Researcher: The target is Ubiquitin-related modifier 1 homolog, from Mesangiospermae: MQLTLEFGGGLELLCDSVKSHNINVDPQDGEEQLTMKNLLSWVRTNVIKERPEMFMKGDSVRPGVLVLVNDTDWELSGQLETVLEEKDNVVFISTLHGG

The starting nanobody, numbered sequentially along its chain, is: EVQLVESGGGVVQPGGSLRLSCAASGFLSSKDILYWYRQAAGIERELIARIEADGTTDYVDSVKGRFTISRDNSENTMYLQMNSLRAEDTGLYYCAAFTRDRVTGDVAFYWGQGTLVTVSS

Predicted structure:
Amino acid sequence: MQLTLEFGGGLELLCDSVKSHNINVDPQDGEEQLTMKNLLSWVRTNVIKERPEMFMKGDSVRPGVLVLVNDTDWELSGQLETVLEEKDNVVFISTLHGG
Amino acid sequence: EVQLVESGGGVVQPGGSLRLSCAASGFLSSKDILYWYRQAAGIERELIARIEADGTTDYVDSVKGRFTISRDNSENTMYLQMNSLRAEDTGLYYCAAFTRDRVTGDVAFYWGQGTLVTVSS
């Protein structure tokens, strides 16, 4: 499944200052769907190059990191249980400056 | 850069109404999205409504049918009409904006300062 990831608010510094990533991620074995929880695990391992604790806490994003799926806040689509679809756009943006 | 200023908060009885305003300074584009969030004491800030520049809206279930978000692009202002208010609606109400830079495509998210709404019997 092809997705676009975008990082803002300084989070791009955790992945070599690359703001936009075109990625290919498949569902885990035995699953037909890719969830945001699965994506976050994959992103932590494959995209984040340093200080992963500044992006994630436990299985979710760190407080103050907003998550948008196709420009919609993930609060409206089920947070970690949000199902991702082909060519979805996922934004991770820190709000520390809004503070 | 965008600055957001909320107004219209206050004290109201259950069943009452309030209209919140969010004035944006700076440039908003046809791809910018405006939001209302709220935060009750001891609870994380939560999204309650969004509106796109073309007027498309979405709401969380807890406010559907009671709250109406609207947008006046000529005045760079967003509104939240809150009807049938309940004690559980008490909290700080923030407007917010998601923007994409027209030149670089970079994303940014801006917050207002918040306006207090108290629903008390």

Modeller: The structures and the changes in binding all come from a computational model that scores predicted interfaces, and none is measured.

Researcher: What does Ile33Asn do in the binder's CDR1?

Modeller: It ranks worse than the start. Ile33 only grazes target Asp71, whereas asparagine forms a hydrogen bond to that residue's backbone. A polar group must shed water to make such a bond, and this one may not repay the cost.

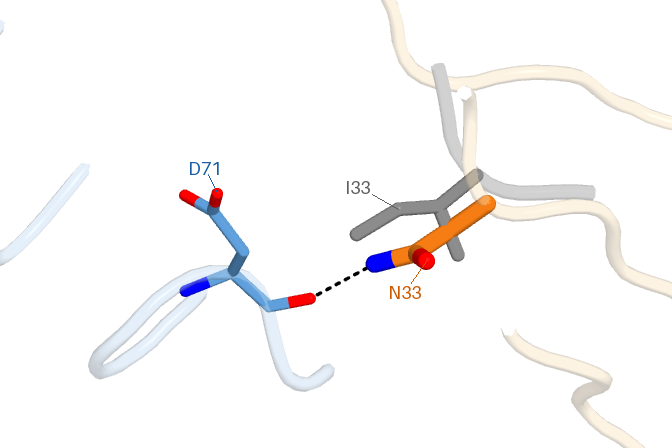
Ile33Asn beside target Asp71, with the old side chain in gray, the new one in orange and the target in blue. Only one of the repeated predictions is pictured each time, with dashes for its possible hydrogen bonds; some don't hold up in repeat predictions, and the text doesn't count them.

Researcher: How about Asp58Gln in CDR2 with Val107Ile in CDR3?

Modeller: This variant scores above the start and becomes the running best. Asp58 has no lasting contact, while Gln58 rests against target Leu76. Ile107 keeps valine's contacts with target Val91 and Ile93 and, being one carbon larger, also reaches Glu6 and Gly8. Both substitutions add packing, so either could be responsible.

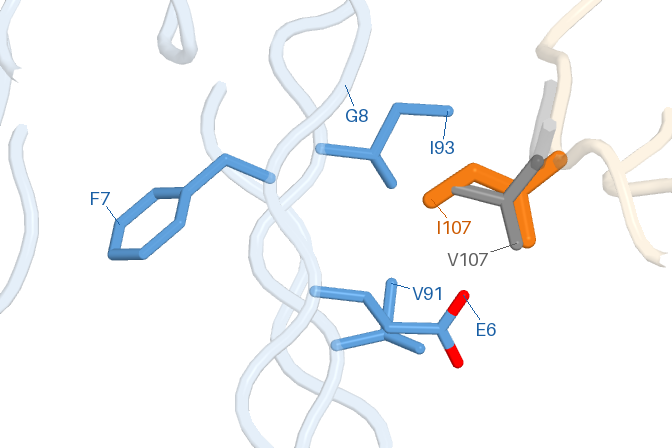
Val107Ile with target Glu6, Gly8, Val91 and Ile93.

Researcher: With those two carried forward, how does Ile33Asn fare?

Modeller: It scores below the running best. In this background Ile33 lies against target Leu68, and asparagine trades that nonpolar contact for the hydrogen bond to the Asp71 backbone. The bond again appears to be a poor exchange for isoleucine.

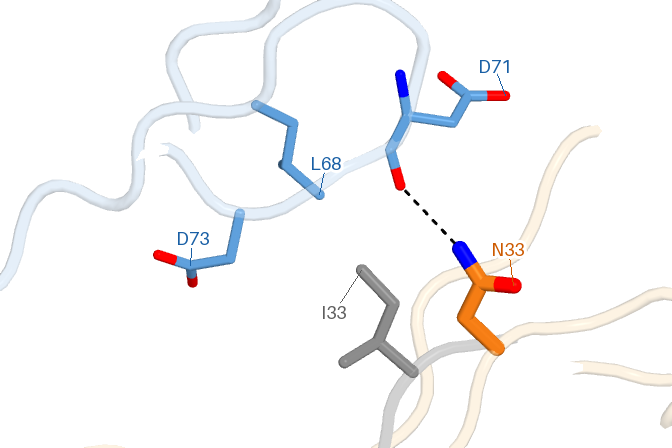
Ile33Asn with target Leu68, Asp71 and Asp73.

Researcher: What happens with Arg50His in CDR2 and Arg100Tyr in CDR3?

Modeller: The pair ranks far worse. In the running best, Arg50 lies against target Asp73, and Arg100 forms salt bridges with target Glu6 and Asp71. The variant cannot be placed reliably on the target, so its contacts are unknown. Losing those bridges is a plausible cause, though the two substitutions cannot be separated here.

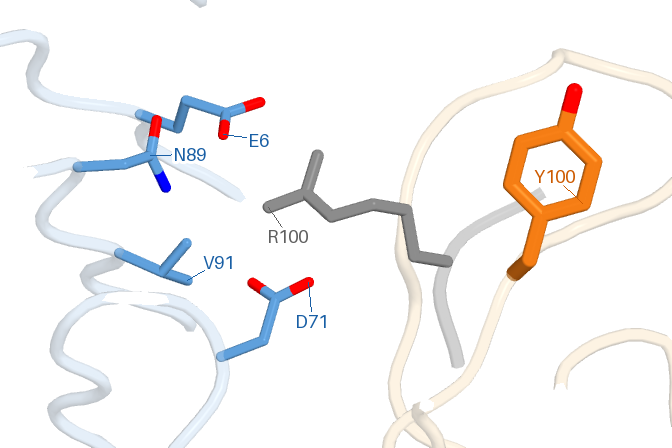
Arg100Tyr laid onto the earlier design's pose, with target Glu6, Asp71, Asn89 and Val91.

Researcher: And Arg100His together with Ile107Arg?

Modeller: The calculation strongly disfavors it. His100 makes no stable contact, and Arg107 takes over the salt bridges to target Glu6 and Asp71, adding a hydrogen bond to Asn89. However, isoleucine's packing against target Gly8, Val91 and Ile93 disappears. The binder also shifts, so that its Tyr35 and Tyr37 gain hydrogen bonds while its Phe109 leaves target Thr95. Rebuilding the bridges from another position seems insufficient when packing is sacrificed.

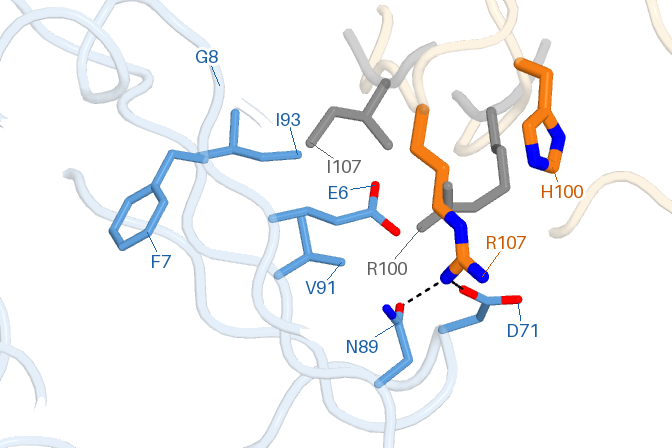
Ile107Arg and Arg100His with target Glu6, Asp71, Asn89, Val91 and Ile93.

Researcher: Further along CDR3, what about Ala108Leu and Phe109Gln?

Modeller: Together they are expected to hurt. Ala108 just brushes target Ile93, and leucine finds no steady partner. Phe109 covers target Leu66, Ile93 and Thr95, whereas glutamine makes a hydrogen bond to the backbone of target Ser94. Binder Tyr35 and Tyr37 pick up contacts, but these probably cannot replace a ring on a largely nonpolar surface.

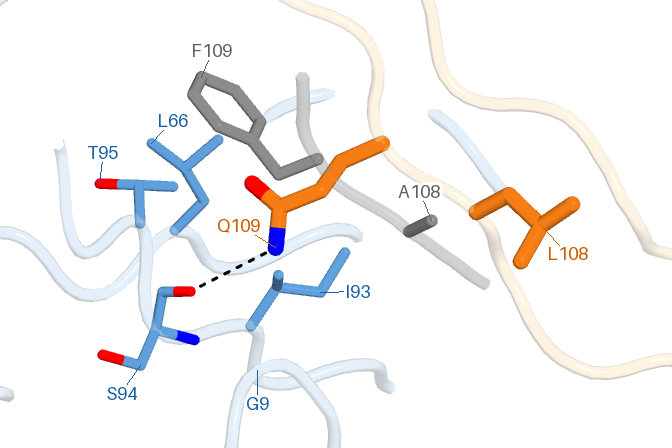
Phe109Gln and Ala108Leu with target Leu66, Ile93, Ser94 and Thr95.

Researcher: How does Glu52Ser in CDR2 combine with Arg100Lys?

Modeller: That variant scores far below the running best. Serine loses the marginal contacts of Glu52 with target Asp71 and Thr72. Lys100 keeps the salt bridge to target Glu6 but drops the one to Asp71. The missing bridge looks like the larger loss, although this pair alone cannot establish that.

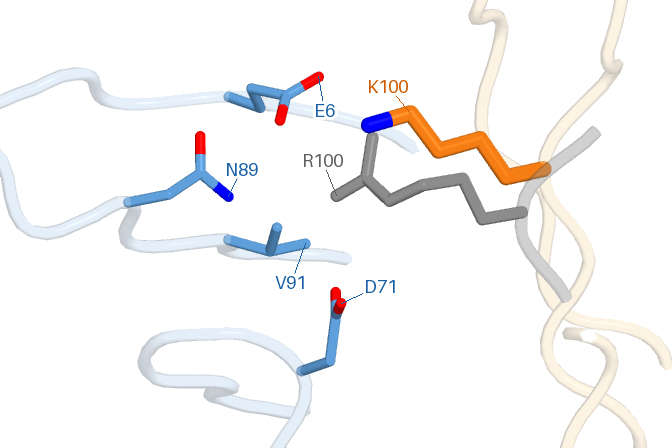
Arg100Lys with target Glu6, Asp71, Asn89 and Val91.

Researcher: What does Arg100Lys do alone?

Modeller: It also ranks far worse, so the drop does not require Glu52Ser. Lysine again bridges only to target Glu6. Elsewhere, binder Phe109 loses target Thr95 and binder Glu46 approaches the like-charged target Glu75, although binder Tyr35 and Tyr37 gain hydrogen bonds. Positive charge alone seems inadequate: arginine's broad guanidinium group can engage two carboxylates more readily than lysine's single amino group.

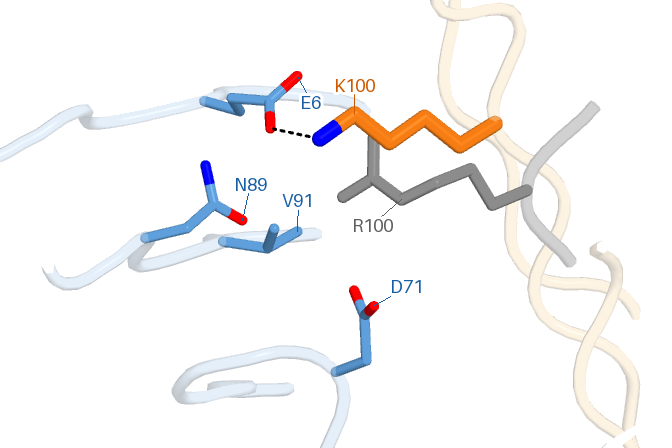
Arg100Lys as a single substitution, near target Glu6 and Asp71.

Researcher: What about Tyr35His in CDR1 with Phe98His in CDR3?

Modeller: These are expected to hurt a great deal. Tyr35 sits against target Leu66, and Phe98 against Leu68, Val91 and Ile93, all hydrophobic residues on the target's strands. No dependable arrangement emerges for the variant. Histidine's smaller, more polar ring probably suits this patch poorly, but the share of each substitution is unclear.

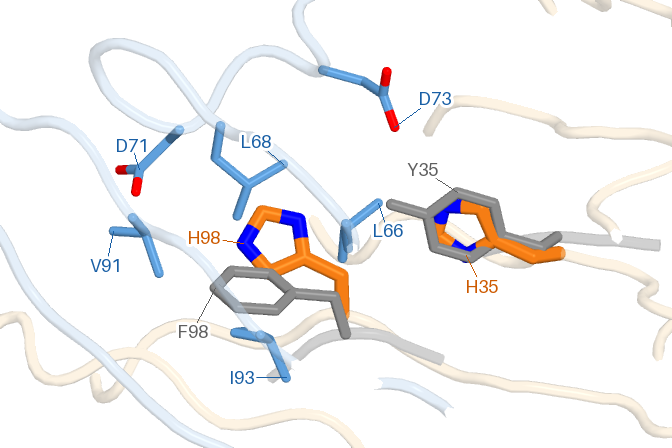
Phe98His and Tyr35His with target Leu66, Leu68, Val91 and Ile93.

Researcher: Where does Arg100Glu rank?

Modeller: Far below the running best. The substitution replaces the salt-bridge partner of target Glu6 and Asp71 with another acid, and the prediction no longer settles on a binding geometry. Repulsion would be expected, though the lysine result suggests that losing arginine is costly even without it.

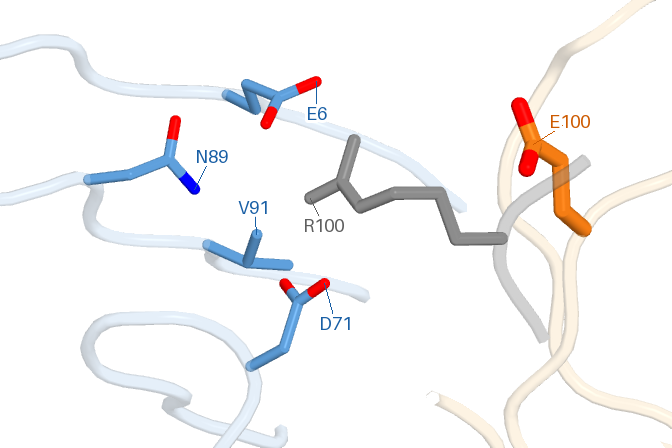
Arg100Glu superimposed on the earlier design's pose, near target Glu6 and Asp71.

Researcher: And Arg50Thr with Phe109Tyr?

Modeller: This pair is heavily disfavored by the calculation. Thr50 gives up arginine's contact with target Asp73 and only skims Leu76. Tyr109 stays on target Leu66 and Ile93 but loses Thr95. New contacts from binder Tyr37 to target Asp73 and from binder Leu47 to target Glu75 do not compensate. Either the small threonine or tyrosine's added hydroxyl could be at fault.

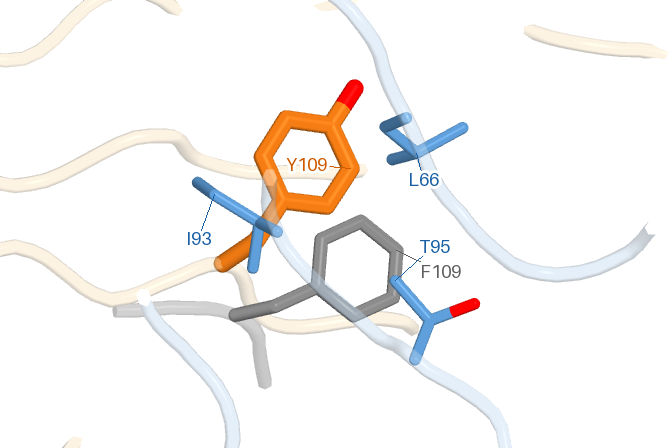
Phe109Tyr with target Leu66, Ile93 and Thr95.

Researcher: Back in CDR1, how does Ile33Arg compare?

Modeller: It ranks worse. Arginine preserves isoleucine's contact with target Leu68, and adds both packing against Asp71 and a hydrogen bond to its backbone. The contacts therefore do not explain the result. As with asparagine, there may be a cost to partly burying a polar group here.

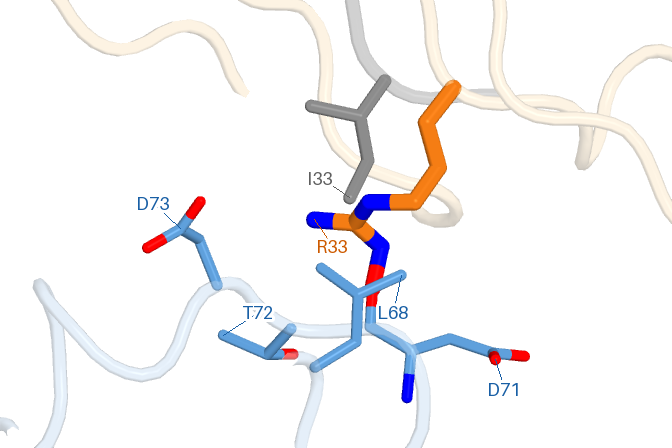
Ile33Arg with target Leu68, Asp71, Thr72 and Asp73.

Researcher: What is the effect of Phe109Ser?

Modeller: It scores far below the running best. Where the ring spans target Leu66, Ile93 and Thr95, serine hardly reaches Ile93. The binder repositions, with new contacts from its Tyr35, Tyr37 and Glu44. This single substitution suggests that the bulky nonpolar ring helps seat the binder on the target.

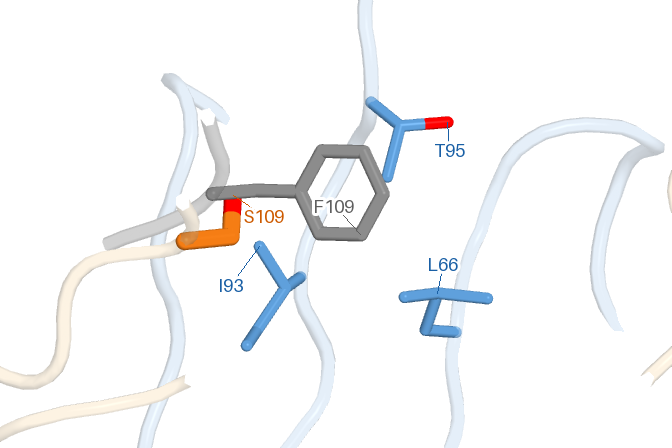
Phe109Ser with target Leu66, Ile93 and Thr95.

Researcher: And Phe98Asn?

Modeller: That ranks far worse too. Phe98 covers target Leu68, Val91 and Ile93, and with asparagine the binder's placement becomes too uncertain to assign contacts. A small amide is presumably a poor partner for those branched hydrocarbon side chains.

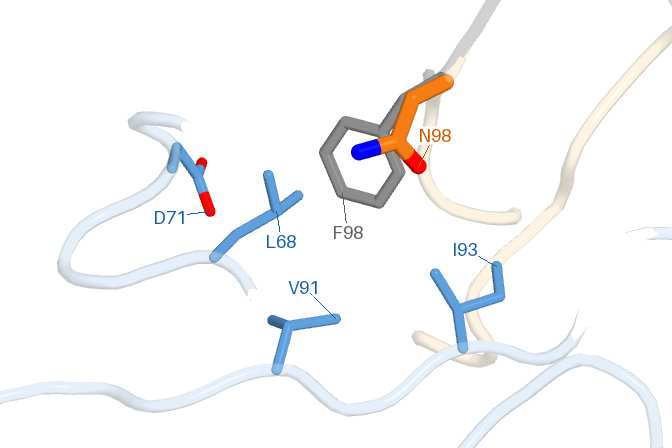
Phe98Asn laid onto the earlier design's pose, with target Leu68, Val91 and Ile93.

Researcher: How does Tyr35His fare on its own?

Modeller: The calculation disfavors it, though less severely than when Phe98His accompanies it. Tyrosine's contact with target Leu66 is lost, and histidine makes no consistent contact in its place. The shorter side chain may simply fail to reach.

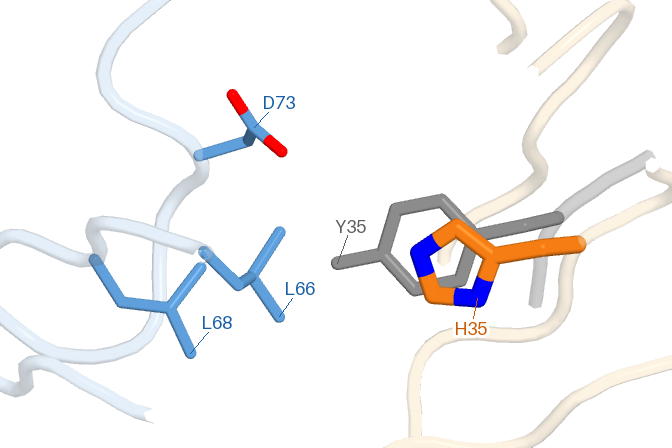
Tyr35His with target Leu66, Leu68 and Asp73.

Researcher: What about Asp32Ser, also in CDR1?

Modeller: It ranks better and is carried into the running best. Neither aspartate nor serine touches the target steadily, so direct contacts offer no explanation. Binder Arg100 does gain a hydrogen bond to target Asn89. Removing a negative charge might ease the approach to an acidic surface or let the loops settle differently, but both ideas are conjecture.

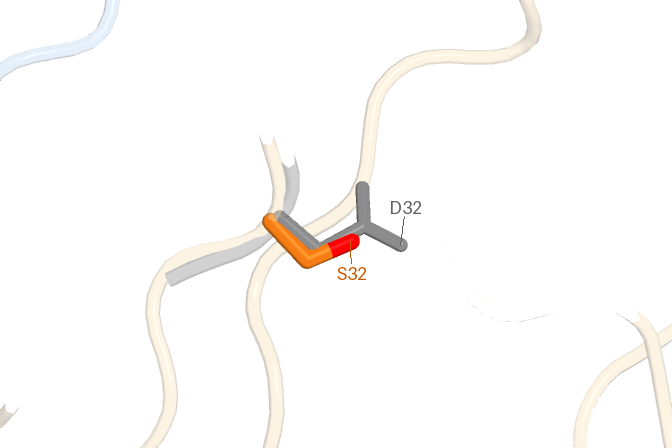
Asp32Ser, with no target residue close enough to be drawn.

Researcher: On that background, what do Arg50Tyr and Arg100Leu do?

Modeller: They are expected to hurt severely. In the running best, Arg50 now forms salt bridges with target Asp73 and Glu75, while Arg100 engages Glu6, Asp71 and Asn89. Neither replacement is charged, and the variant has no trustworthy modelled position. Given the single substitutions at position 100, losing that arginine could be enough, so this says little about position 50.

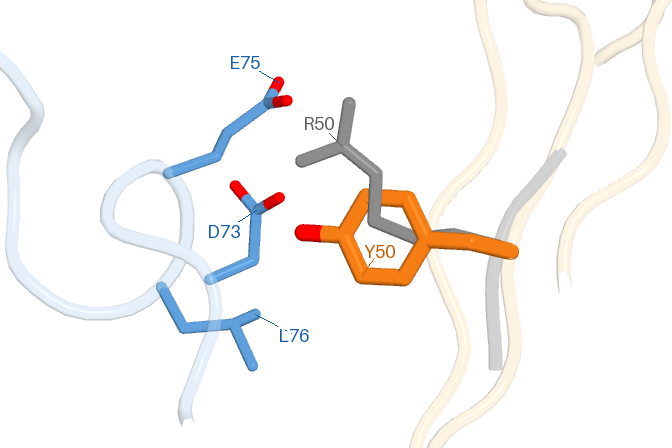
Arg50Tyr overlaid on the earlier design's pose, with target Asp73, Glu75 and Leu76.

Researcher: How about Phe98Ile with Gly105Ala in CDR3?

Modeller: The variant ranks about level with the running best and is not carried forward. Ile98 keeps target Leu68 and exchanges Val91 and Ile93 for Leu66, while position 105 only grazes target Glu6 either way. Binder Lys31 and Asp106 gain salt bridges to target Asp71 and Lys19, respectively, and binder Arg100 and Ile107 lose some packing. In this combination at least, position 98 appears to tolerate a hydrophobic side chain without a ring.

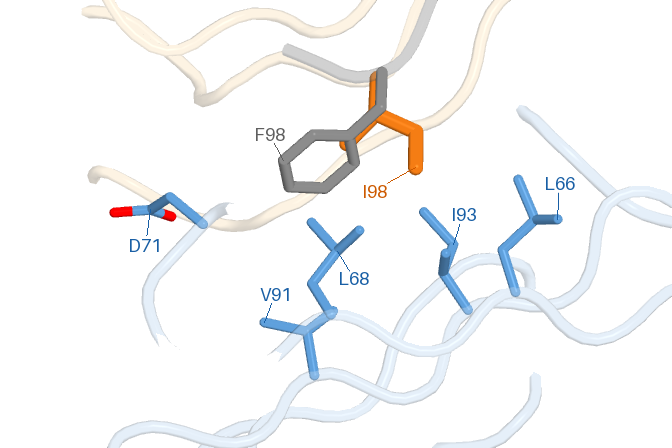
Phe98Ile with target Leu66, Leu68, Val91 and Ile93.

Researcher: What do Arg50Ile and Gln58Tyr do in CDR2?

Modeller: They are favored by the calculation and give a new running best. Ile50 forfeits the salt bridges to target Asp73 and Glu75, but fits against both residues and Leu76. Tyr58 keeps glutamine's contact with Leu76 and adds packing and a hydrogen bond to Glu75, in the same target helix. Binder Tyr35 gains a hydrogen bond to target Asp73 and binder Leu47 meets Glu75, while binder Ile107 loses target Glu6 and Val91. Closer packing around the helix may outweigh the lost bridges, though neither substitution can be credited alone.

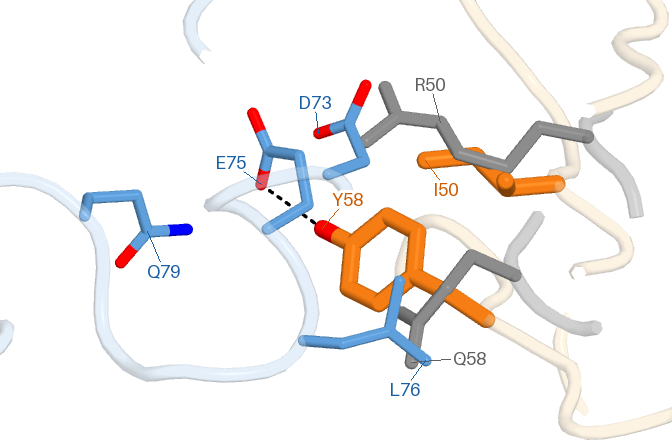
Arg50Ile and Gln58Tyr with target Asp73, Glu75, Leu76 and Gln79.

Researcher: Which design is best overall?

Modeller: The one carrying Asp32Ser, Arg50Ile, Asp58Tyr and Val107Ile relative to the start. It ranks far better than the starting nanobody, and its interface is predicted with confidence.

Its sequence is: EVQLVESGGGVVQPGGSLRLSCAASGFLSSKSILYWYRQAAGIERELIAIIEADGTTYYVDSVKGRFTISRDNSENTMYLQMNSLRAEDTGLYYCAAFTRDRVTGDIAFYWGQGTLVTVSS

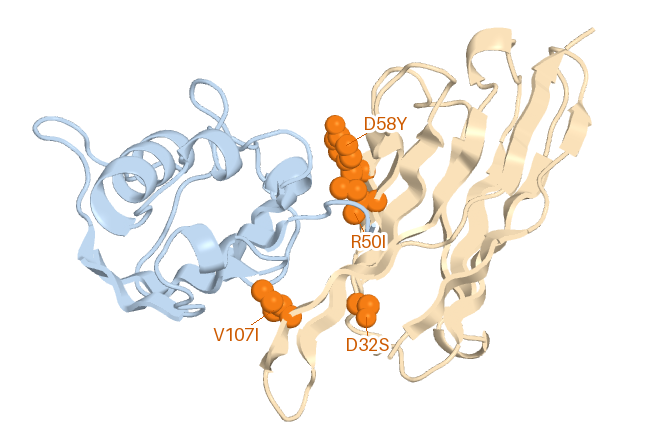
The whole final complex, with the target in pale blue, the binder in pale orange and the side chains that differ from the start as orange spheres.

Researcher: What does this target want from a binder?

Modeller: The predictions favor arginine at binder position 100, bridging target Glu6 and Asp71. Every variant that replaces it ranks far worse, even when lysine preserves the charge.

They also favor hydrophobic cover for the target's strand residues Leu66, Leu68, Val91 and Ile93. Binder Phe98 and Phe109 appear central to it, supported by Ile33, Tyr35 and Ile107, while framework Trp111 meets target Thr95 and His97. Isoleucine is tolerated at 98 alongside Gly105Ala, but no variant replacing Phe109 holds its rank.

Around target Asp73, Glu75 and Leu76, the preferred combination is binder Ile50 with Tyr58, which supplies packing and a hydrogen bond. An acidic patch therefore need not always be met with a positive charge. At binder position 32, which makes no steady contact, serine is favored over aspartate.

The substitutions to avoid, by these predictions, are those that remove Arg100, put polar side chains at 33, 98 or 109, or shorten Tyr35 to histidine. Extra hydrogen bonds appear in many lower-ranked variants, so they are not expected to make up for losing the central salt bridges or the hydrophobic packing beside them.